The target is a DUF4440 domain-containing protein from Actinomycetes.

Target sequence: MVKNQLPDAPTEAVEQIEALFEEIYAAWADNDADAFVASYRDDATVVMPGVYHRNKEEIRASMAAGFRGPLKGSRAVDEPMGIRVLGNGTAIVASKAGILMAGESELPAGREVIATWVLVREDGNWFVASYANAPAH

Starting minibinder sequence: GEAEIARRAVKNTEKRMEYTMFQLKYAIAMLNFFKGERKKRGGEMTEEDRRNEEYEENRIIQAILKYIELFILYLKLRILYKIFEKMEAQ

The two are predicted to dock like this:
Amino acid sequence: MVKNQLPDAPTEAVEQIEALFEEIYAAWADNDADAFVASYRDDATVVMPGVYHRNKEEIRASMAAGFRGPLKGSRAVDEPMGIRVLGNGTAIVASKAGILMAGESELPAGREVIATWVLVREDGNWFVASYANAPAH
Amino acid sequence: GEAEIARRAVKNTEKRMEYTMFQLKYAIAMLNFFKGERKKRGGEMTEEDRRNEEYEENRIIQAILKYIELFILYLKLRILYKIFEKMEAQ
């Protein structure tokens, strides 16, 4: 039966968003701050406990400093829990995530976060408009 | 029971303390990184250096305060757990 949708079958928007995340986290693994923010809006924001970045350049600078310091050799793990594609070209992603420092093979439970991404589509491409996270516990 | 609820709260507080300690260590590492980069340029403080270092110094202070708060909560929950455990065993 070809007509029926499989539960949770990806749509084009979902696939594009998943590809965006792959690019972002590949850039993290390369410790490449410019590539990390390449798909961020110029006015994108990041909010986390003790952290507020007001635009793409602040985000880039923060990541660049991290990659030269304590994030050197790190990678991120991110498991989307849900992707909501809204009308008007907006998507919201909830995910469970964390940072694996250099040499770590598993994420310690105390460092797990839950995150929300707000994405907007412009000219057929998805961009990060906002990211926020909090401790999972 | 109440003992089990207290036990879970103890464990959750332990995880929050681990997260806070990670944040503290990260902020210290960032502060040291910024200071080191400034020293490489001769040590003169620019406005950007001041913002970066003050930002991390504030994160350190806030993490220490949060850790103390969580440790106090942890001790309180450990006491409650022992009380409820004893009461439920009788």

All structures and changes in binding described here come from computational modelling of the interface, and none has been measured.

## Variant 1: p.Glu37Gln

The mutation p.Glu37Gln, in the binder's first helix, is predicted to be neutral, so the starting design remains the current lead. Glu37 forms a salt bridge with target Arg68, whereas the uncharged glutamine finds no lasting partner. Binder Tyr55 also loses its hydrogen bond to the backbone of target Gly50. Neither interaction appears essential in this background.

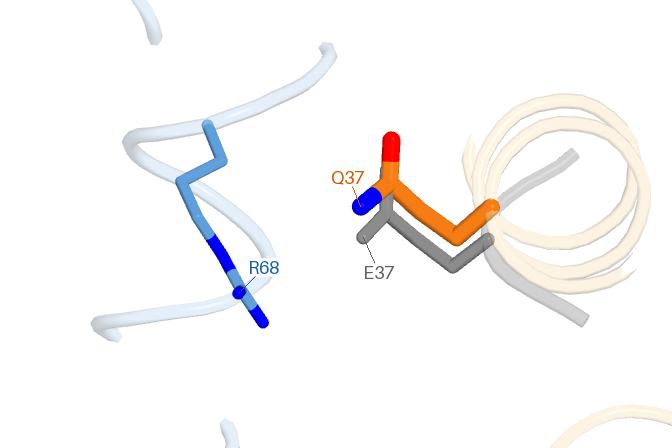
The site of p.Glu37Gln with target Arg68, showing the old side chain in gray, the new one in orange and the target in blue. Throughout, dashed lines are the polar contacts of just the one model drawn; a bond that most other predictions lack is treated as absent in the text.

## Variant 2: p.Tyr19Gln

With p.Tyr19Gln, predicted affinity falls, and the mutation is dropped. Tyr19, in the first helix, rests against target Val113 and Pro135 while its backbone hydrogen-bonds to that of target Gly110. The glutamine variant cannot be placed reliably on the target, so its contacts are unknown. A flexible, polar amide is probably a poor substitute for a ring on this nonpolar patch.

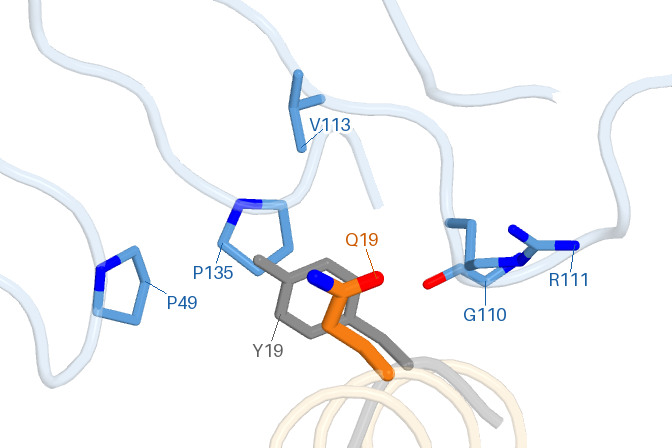
The mutation p.Tyr19Gln with target Pro49, Gly110, Arg111, Val113 and Pro135.

## Variant 3: p.Phe22Leu

One turn along the same helix, p.Phe22Leu is predicted to be strongly deleterious. Phe22 lies against target Met101 and Arg111, and with leucine the model gives no trustworthy binding arrangement. A flat aromatic ring suits both methionine and arginine, and the result suggests that a smaller, branched hydrophobic group cannot replace it. The current lead keeps Phe22.

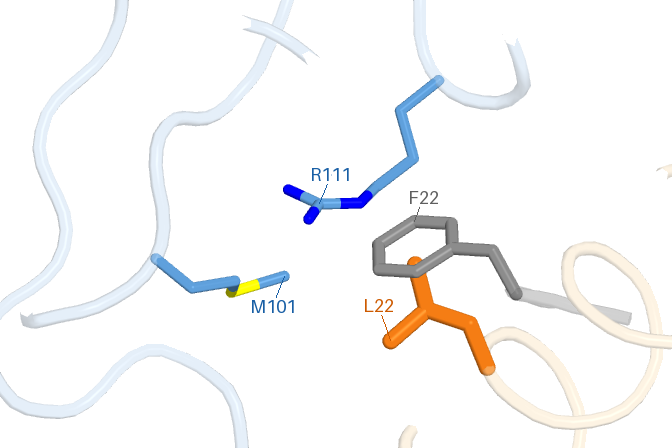
A close view of p.Phe22Leu with target Met101 and Arg111.

## Variant 4: p.Lys15Leu

Predicted affinity rises with p.Lys15Leu, and this variant becomes the current lead. Lys15, in the first helix, touches only His137 on the target. Leucine keeps that contact and also reaches target Ala109 and Gly110. These small residues leave room for a close approach, so the gain plausibly comes from covering them with a nonpolar side chain that is easier to bury than lysine.

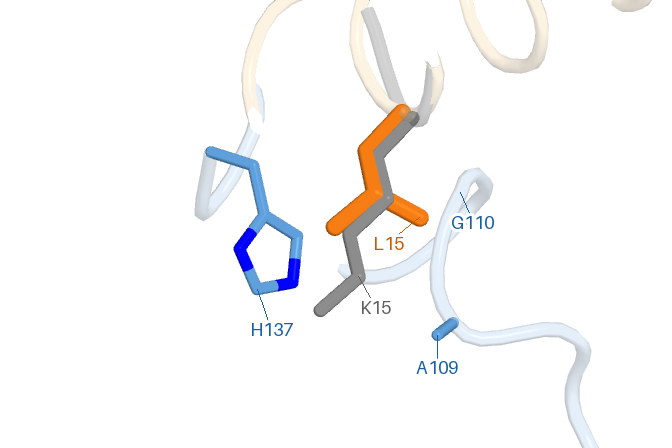
The mutation p.Lys15Leu beside target Ala109, Gly110 and His137.

## Variant 5: p.Lys39Leu

Further along the first helix, p.Lys39Leu leaves predicted affinity essentially unchanged and is not kept. Neither side chain makes sustained contact with the target. The same substitution helps at binder position 15, which suggests that leucine is useful there because it has a target surface to cover.

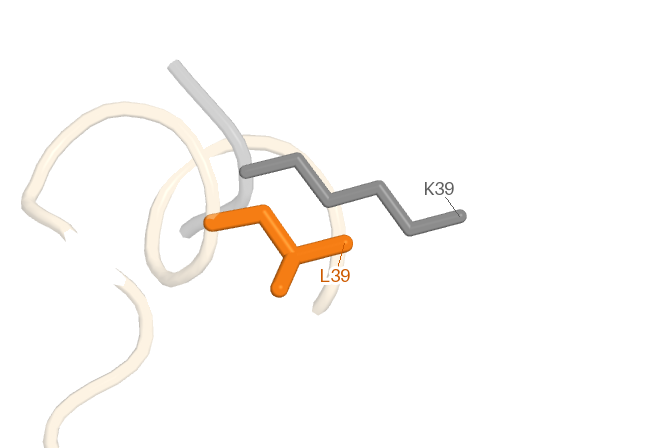
The site of p.Lys39Leu, with no target residue near enough to draw.

## Variant 6: p.Asp49Ala

In the second helix, p.Asp49Ala is predicted to be neutral, and the current lead stands. Neither aspartate nor alanine engages the target, so removing the charge breaks no direct interaction. Elsewhere, binder Phe33 loses contact with target Gly69, at no evident cost.

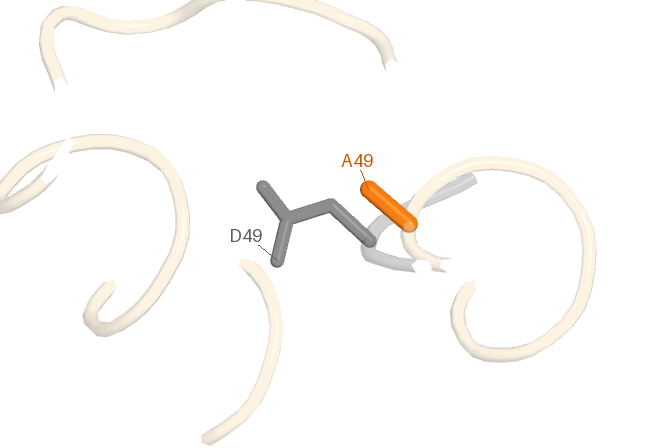
A close view of p.Asp49Ala, with no target residue in drawing range.

## Variant 7: p.Glu18Asp

The p.Glu18Asp variant comes out level with the current lead in the prediction and is set aside. From the first helix, Glu18 sits against target Gly110 and hydrogen-bonds to its backbone. Aspartate carries the same charge on a shorter side chain and only grazes that glycine. The hydrogen bond therefore seems to add little, perhaps because water can satisfy the same groups.

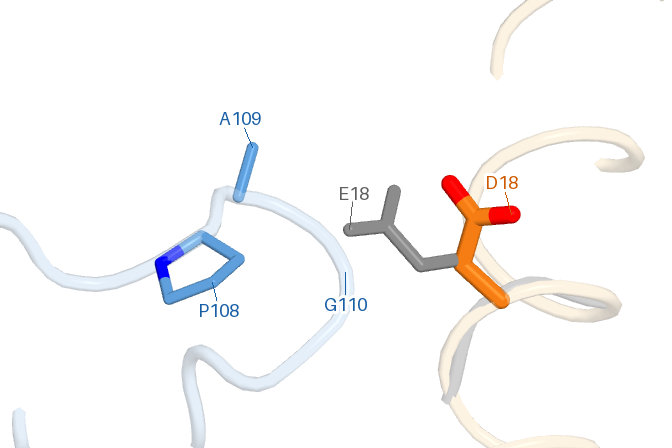
The mutation p.Glu18Asp with target Pro108, Ala109 and Gly110.

## Variant 8: p.Tyr55His

The second-helix mutation p.Tyr55His is predicted to be beneficial and joins Leu15 in the current lead. Tyrosine and histidine both hydrogen-bond to the backbone of target Gly50, while binder Gln23 loses its hydrogen bond to the backbone of target Pro49. These contacts do not explain the gain. The smaller ring may fit more comfortably beside this target loop, but that is conjecture.

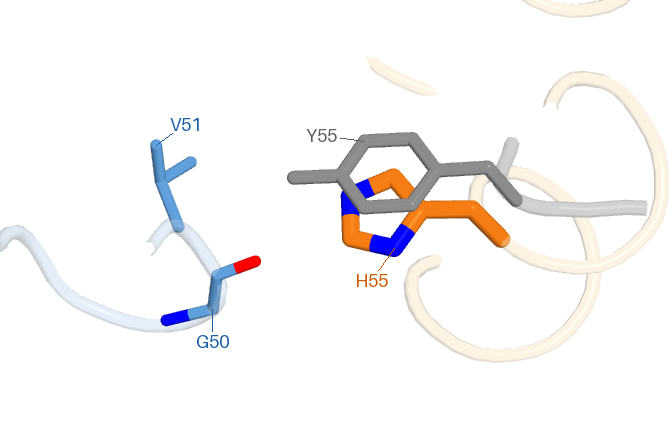
The site of p.Tyr55His with target Gly50 and Val51.

## Variant 9: p.Asn58Gly

Predicted affinity holds steady with p.Asn58Gly, which is not carried forward. This second-helix position has no persistent target contact before or after the mutation. Glycine generally destabilizes helices, but any such cost does not show in the binding prediction.

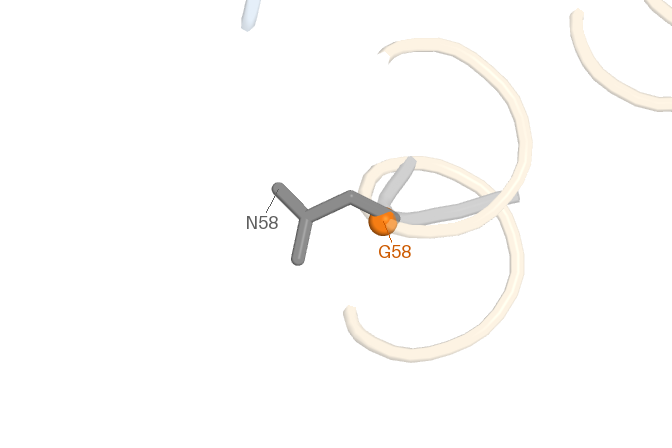
The mutation p.Asn58Gly, with no target residue close enough to appear.

## Variant 10: p.Val10Ile

Early in the first helix, p.Val10Ile makes no appreciable difference to predicted affinity. Isoleucine adds a little nonpolar bulk, but like valine it forms no stable contact with the target. Val10 stays in the current lead.

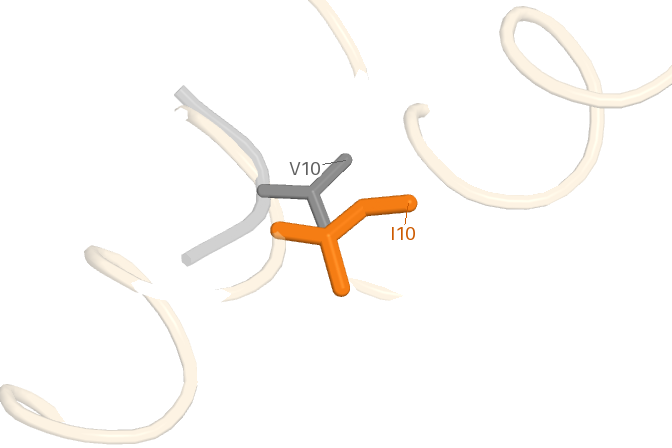
A close view of p.Val10Ile, too far from the target for its residues to be drawn.

## Variant 11: p.Phe22Asp

The mutation p.Phe22Asp is predicted to be neutral, and the current lead retains phenylalanine. The ring's packing against target Met101 and Arg111 gives way to a salt bridge between aspartate and Arg111. That charge pair plausibly compensates for the lost packing. Leucine, tested on the starting design, offers neither an aromatic face nor a negative charge, which may be why the seemingly milder substitution fares so much worse.

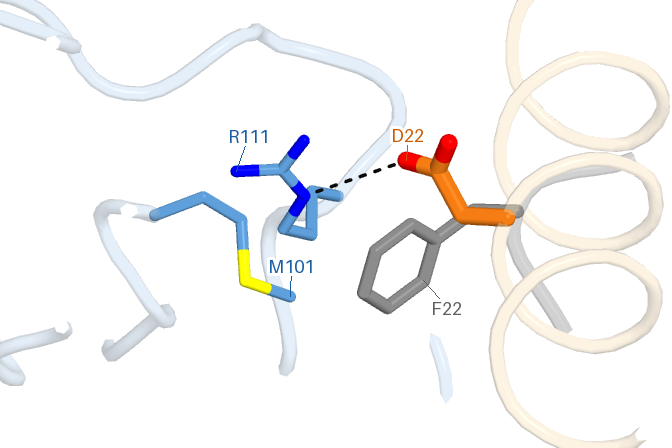
The mutation p.Phe22Asp beside target Met101 and Arg111.

## Variant 12: p.Tyr19Phe

With p.Tyr19Phe, predicted affinity stays about the same, so tyrosine is retained. In the current lead, Tyr19 touches target Pro135 and shares a backbone-to-backbone hydrogen bond with target Gly110. Phenylalanine preserves both and adds packing against target Gly110, Arg111 and Val113, without a clear benefit. Taken with the glutamine result, this suggests that the ring matters and the hydroxyl is dispensable.

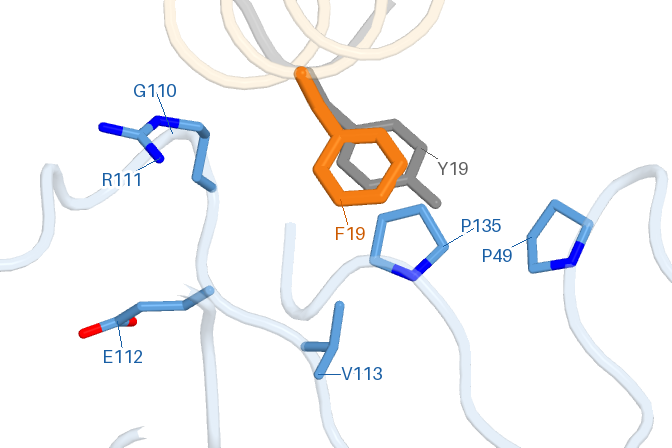
The site of p.Tyr19Phe with target Pro49, Gly110, Arg111, Glu112, Val113 and Pro135.

## Variant 13: p.Phe33Val

The p.Phe33Val variant comes out ahead in the prediction and becomes the current lead, with Leu15 and His55 still in place. In the first helix, Phe33 spans target Ala65, Arg68 and Gly69. Valine touches only Arg68, while binder Met30 regains a contact with target Gly66 seen in the starting design. One reading is that a smaller side chain lets the binder helix settle better against the target helix, even though the residue itself covers less surface.

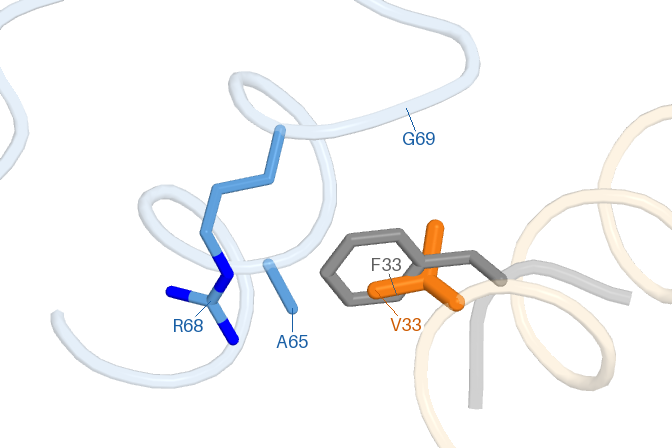
A close view of p.Phe33Val with target Ala65, Arg68 and Gly69.

## Variant 14: p.Ala29Gly

Predicted affinity is little affected by p.Ala29Gly, and the mutation is not adopted. The methyl group of Ala29, in the first helix, meets target Pro70, which glycine hardly reaches. This small contact seems expendable, possibly because binder Tyr26 and Met30 also lie against that proline.

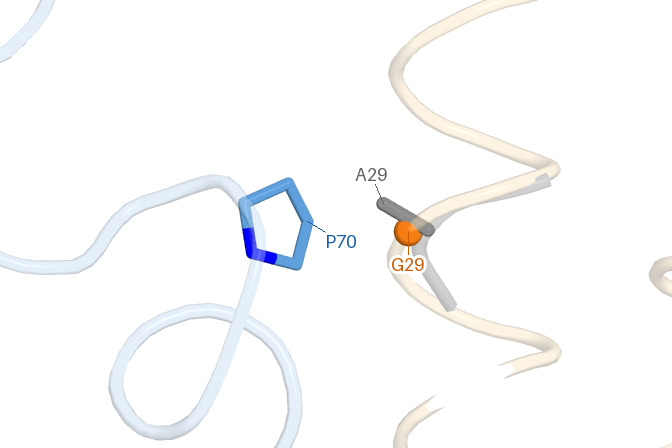
The mutation p.Ala29Gly next to target Pro70.

## Variant 15: p.Ile83Thr

Late in the second helix, p.Ile83Thr is predicted to be neutral and leaves the current lead as it is. Neither the nonpolar isoleucine nor the smaller, more polar threonine has a consistent target partner, which fits the lack of effect.

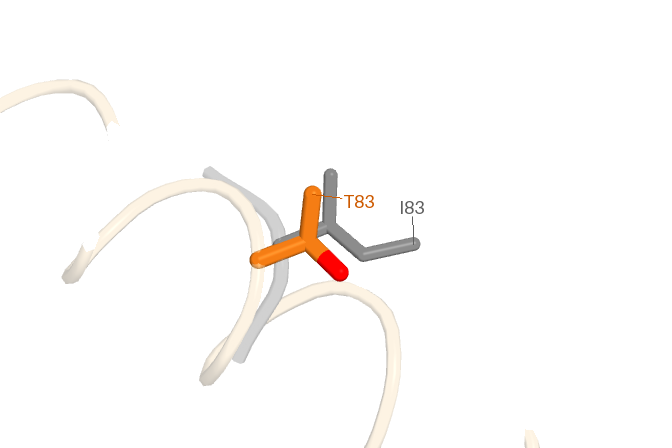
The site of p.Ile83Thr, with no target residue near enough to show.

## Variant 16: p.Phe34Tyr

The prediction puts p.Phe34Tyr on a par with the current lead, which keeps Phe34. Either ring at this first-helix position rests on target Ala65. The added hydroxyl gains no hydrogen bond to the target and appears to be simply tolerated.

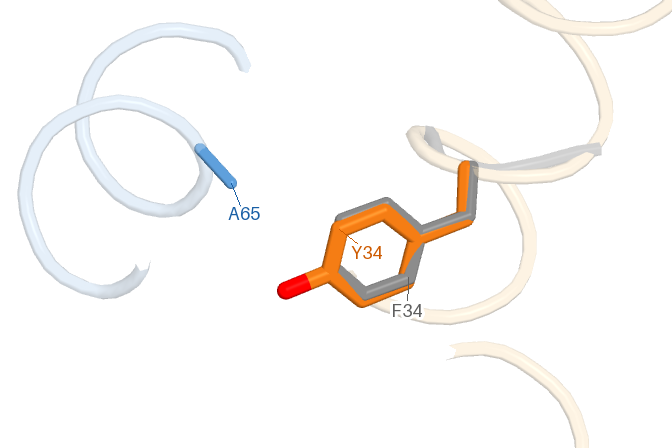
A close view of p.Phe34Tyr with target Ala65.

## The resulting design

The best design overall is variant 13, which carries p.Lys15Leu + p.Phe33Val + p.Tyr55His. Its predicted affinity is far higher than that of the starting design, and its interface is modelled with confidence.

Final sequence: GEAEIARRAVKNTELRMEYTMFQLKYAIAMLNVFKGERKKRGGEMTEEDRRNEEHEENRIIQAILKYIELFILYLKLRILYKIFEKMEAQ

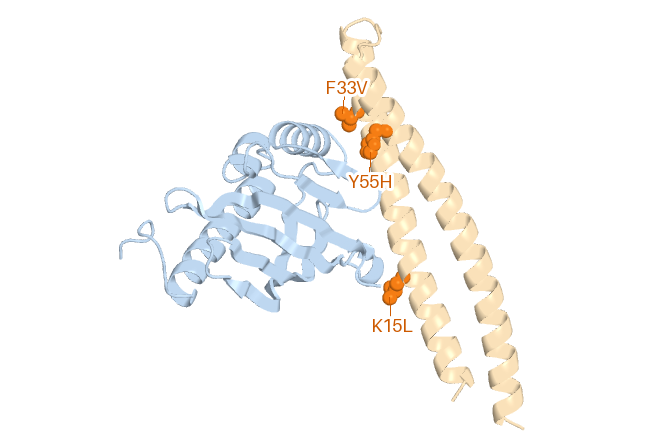
The whole final complex, with the target in pale blue, the binder in pale orange and the side chains that differ from the start as orange spheres.

## What this target wants from a binder

The predictions favor a binder that lays a largely nonpolar helix face across the target. At one end, binder Leu15, Arg16, Glu18 and Tyr19 meet the surface around target Ala109, Gly110, Pro135 and His137. Binder Phe22 covers target Met101 and Arg111, and binder Tyr26, Ala29, Met30, Val33, Phe34 and Glu37 follow the target from Ala65 to Leu71. The second helix contributes His55, hydrogen-bonded to the backbone of target Gly50.

Of the binder positions tested, 19 and 22 appear to matter most for holding the interface together. Position 19 favors an aromatic ring, either tyrosine or phenylalanine. Position 22 seems to need a good partner for target Arg111, supplied by phenylalanine's ring or aspartate's charge. The predictions argue against glutamine at 19 and especially against leucine at 22. They favor nonpolar leucine over lysine at 15, compact valine over phenylalanine at 33, and histidine over tyrosine at 55, although the reason for that last preference is unclear.

The binder's Glu18 hydrogen bond, Glu37 salt bridge and Ala29 methyl can each be given up at little predicted cost, though their combined loss is untested, and position 34 accepts either phenylalanine or tyrosine. Binder Arg16, Tyr26 and Met30 touch the target but have not been varied, so their preferences remain open. The mutations away from the interface, at binder positions 10, 39, 49, 58 and 83, offer no predicted gain.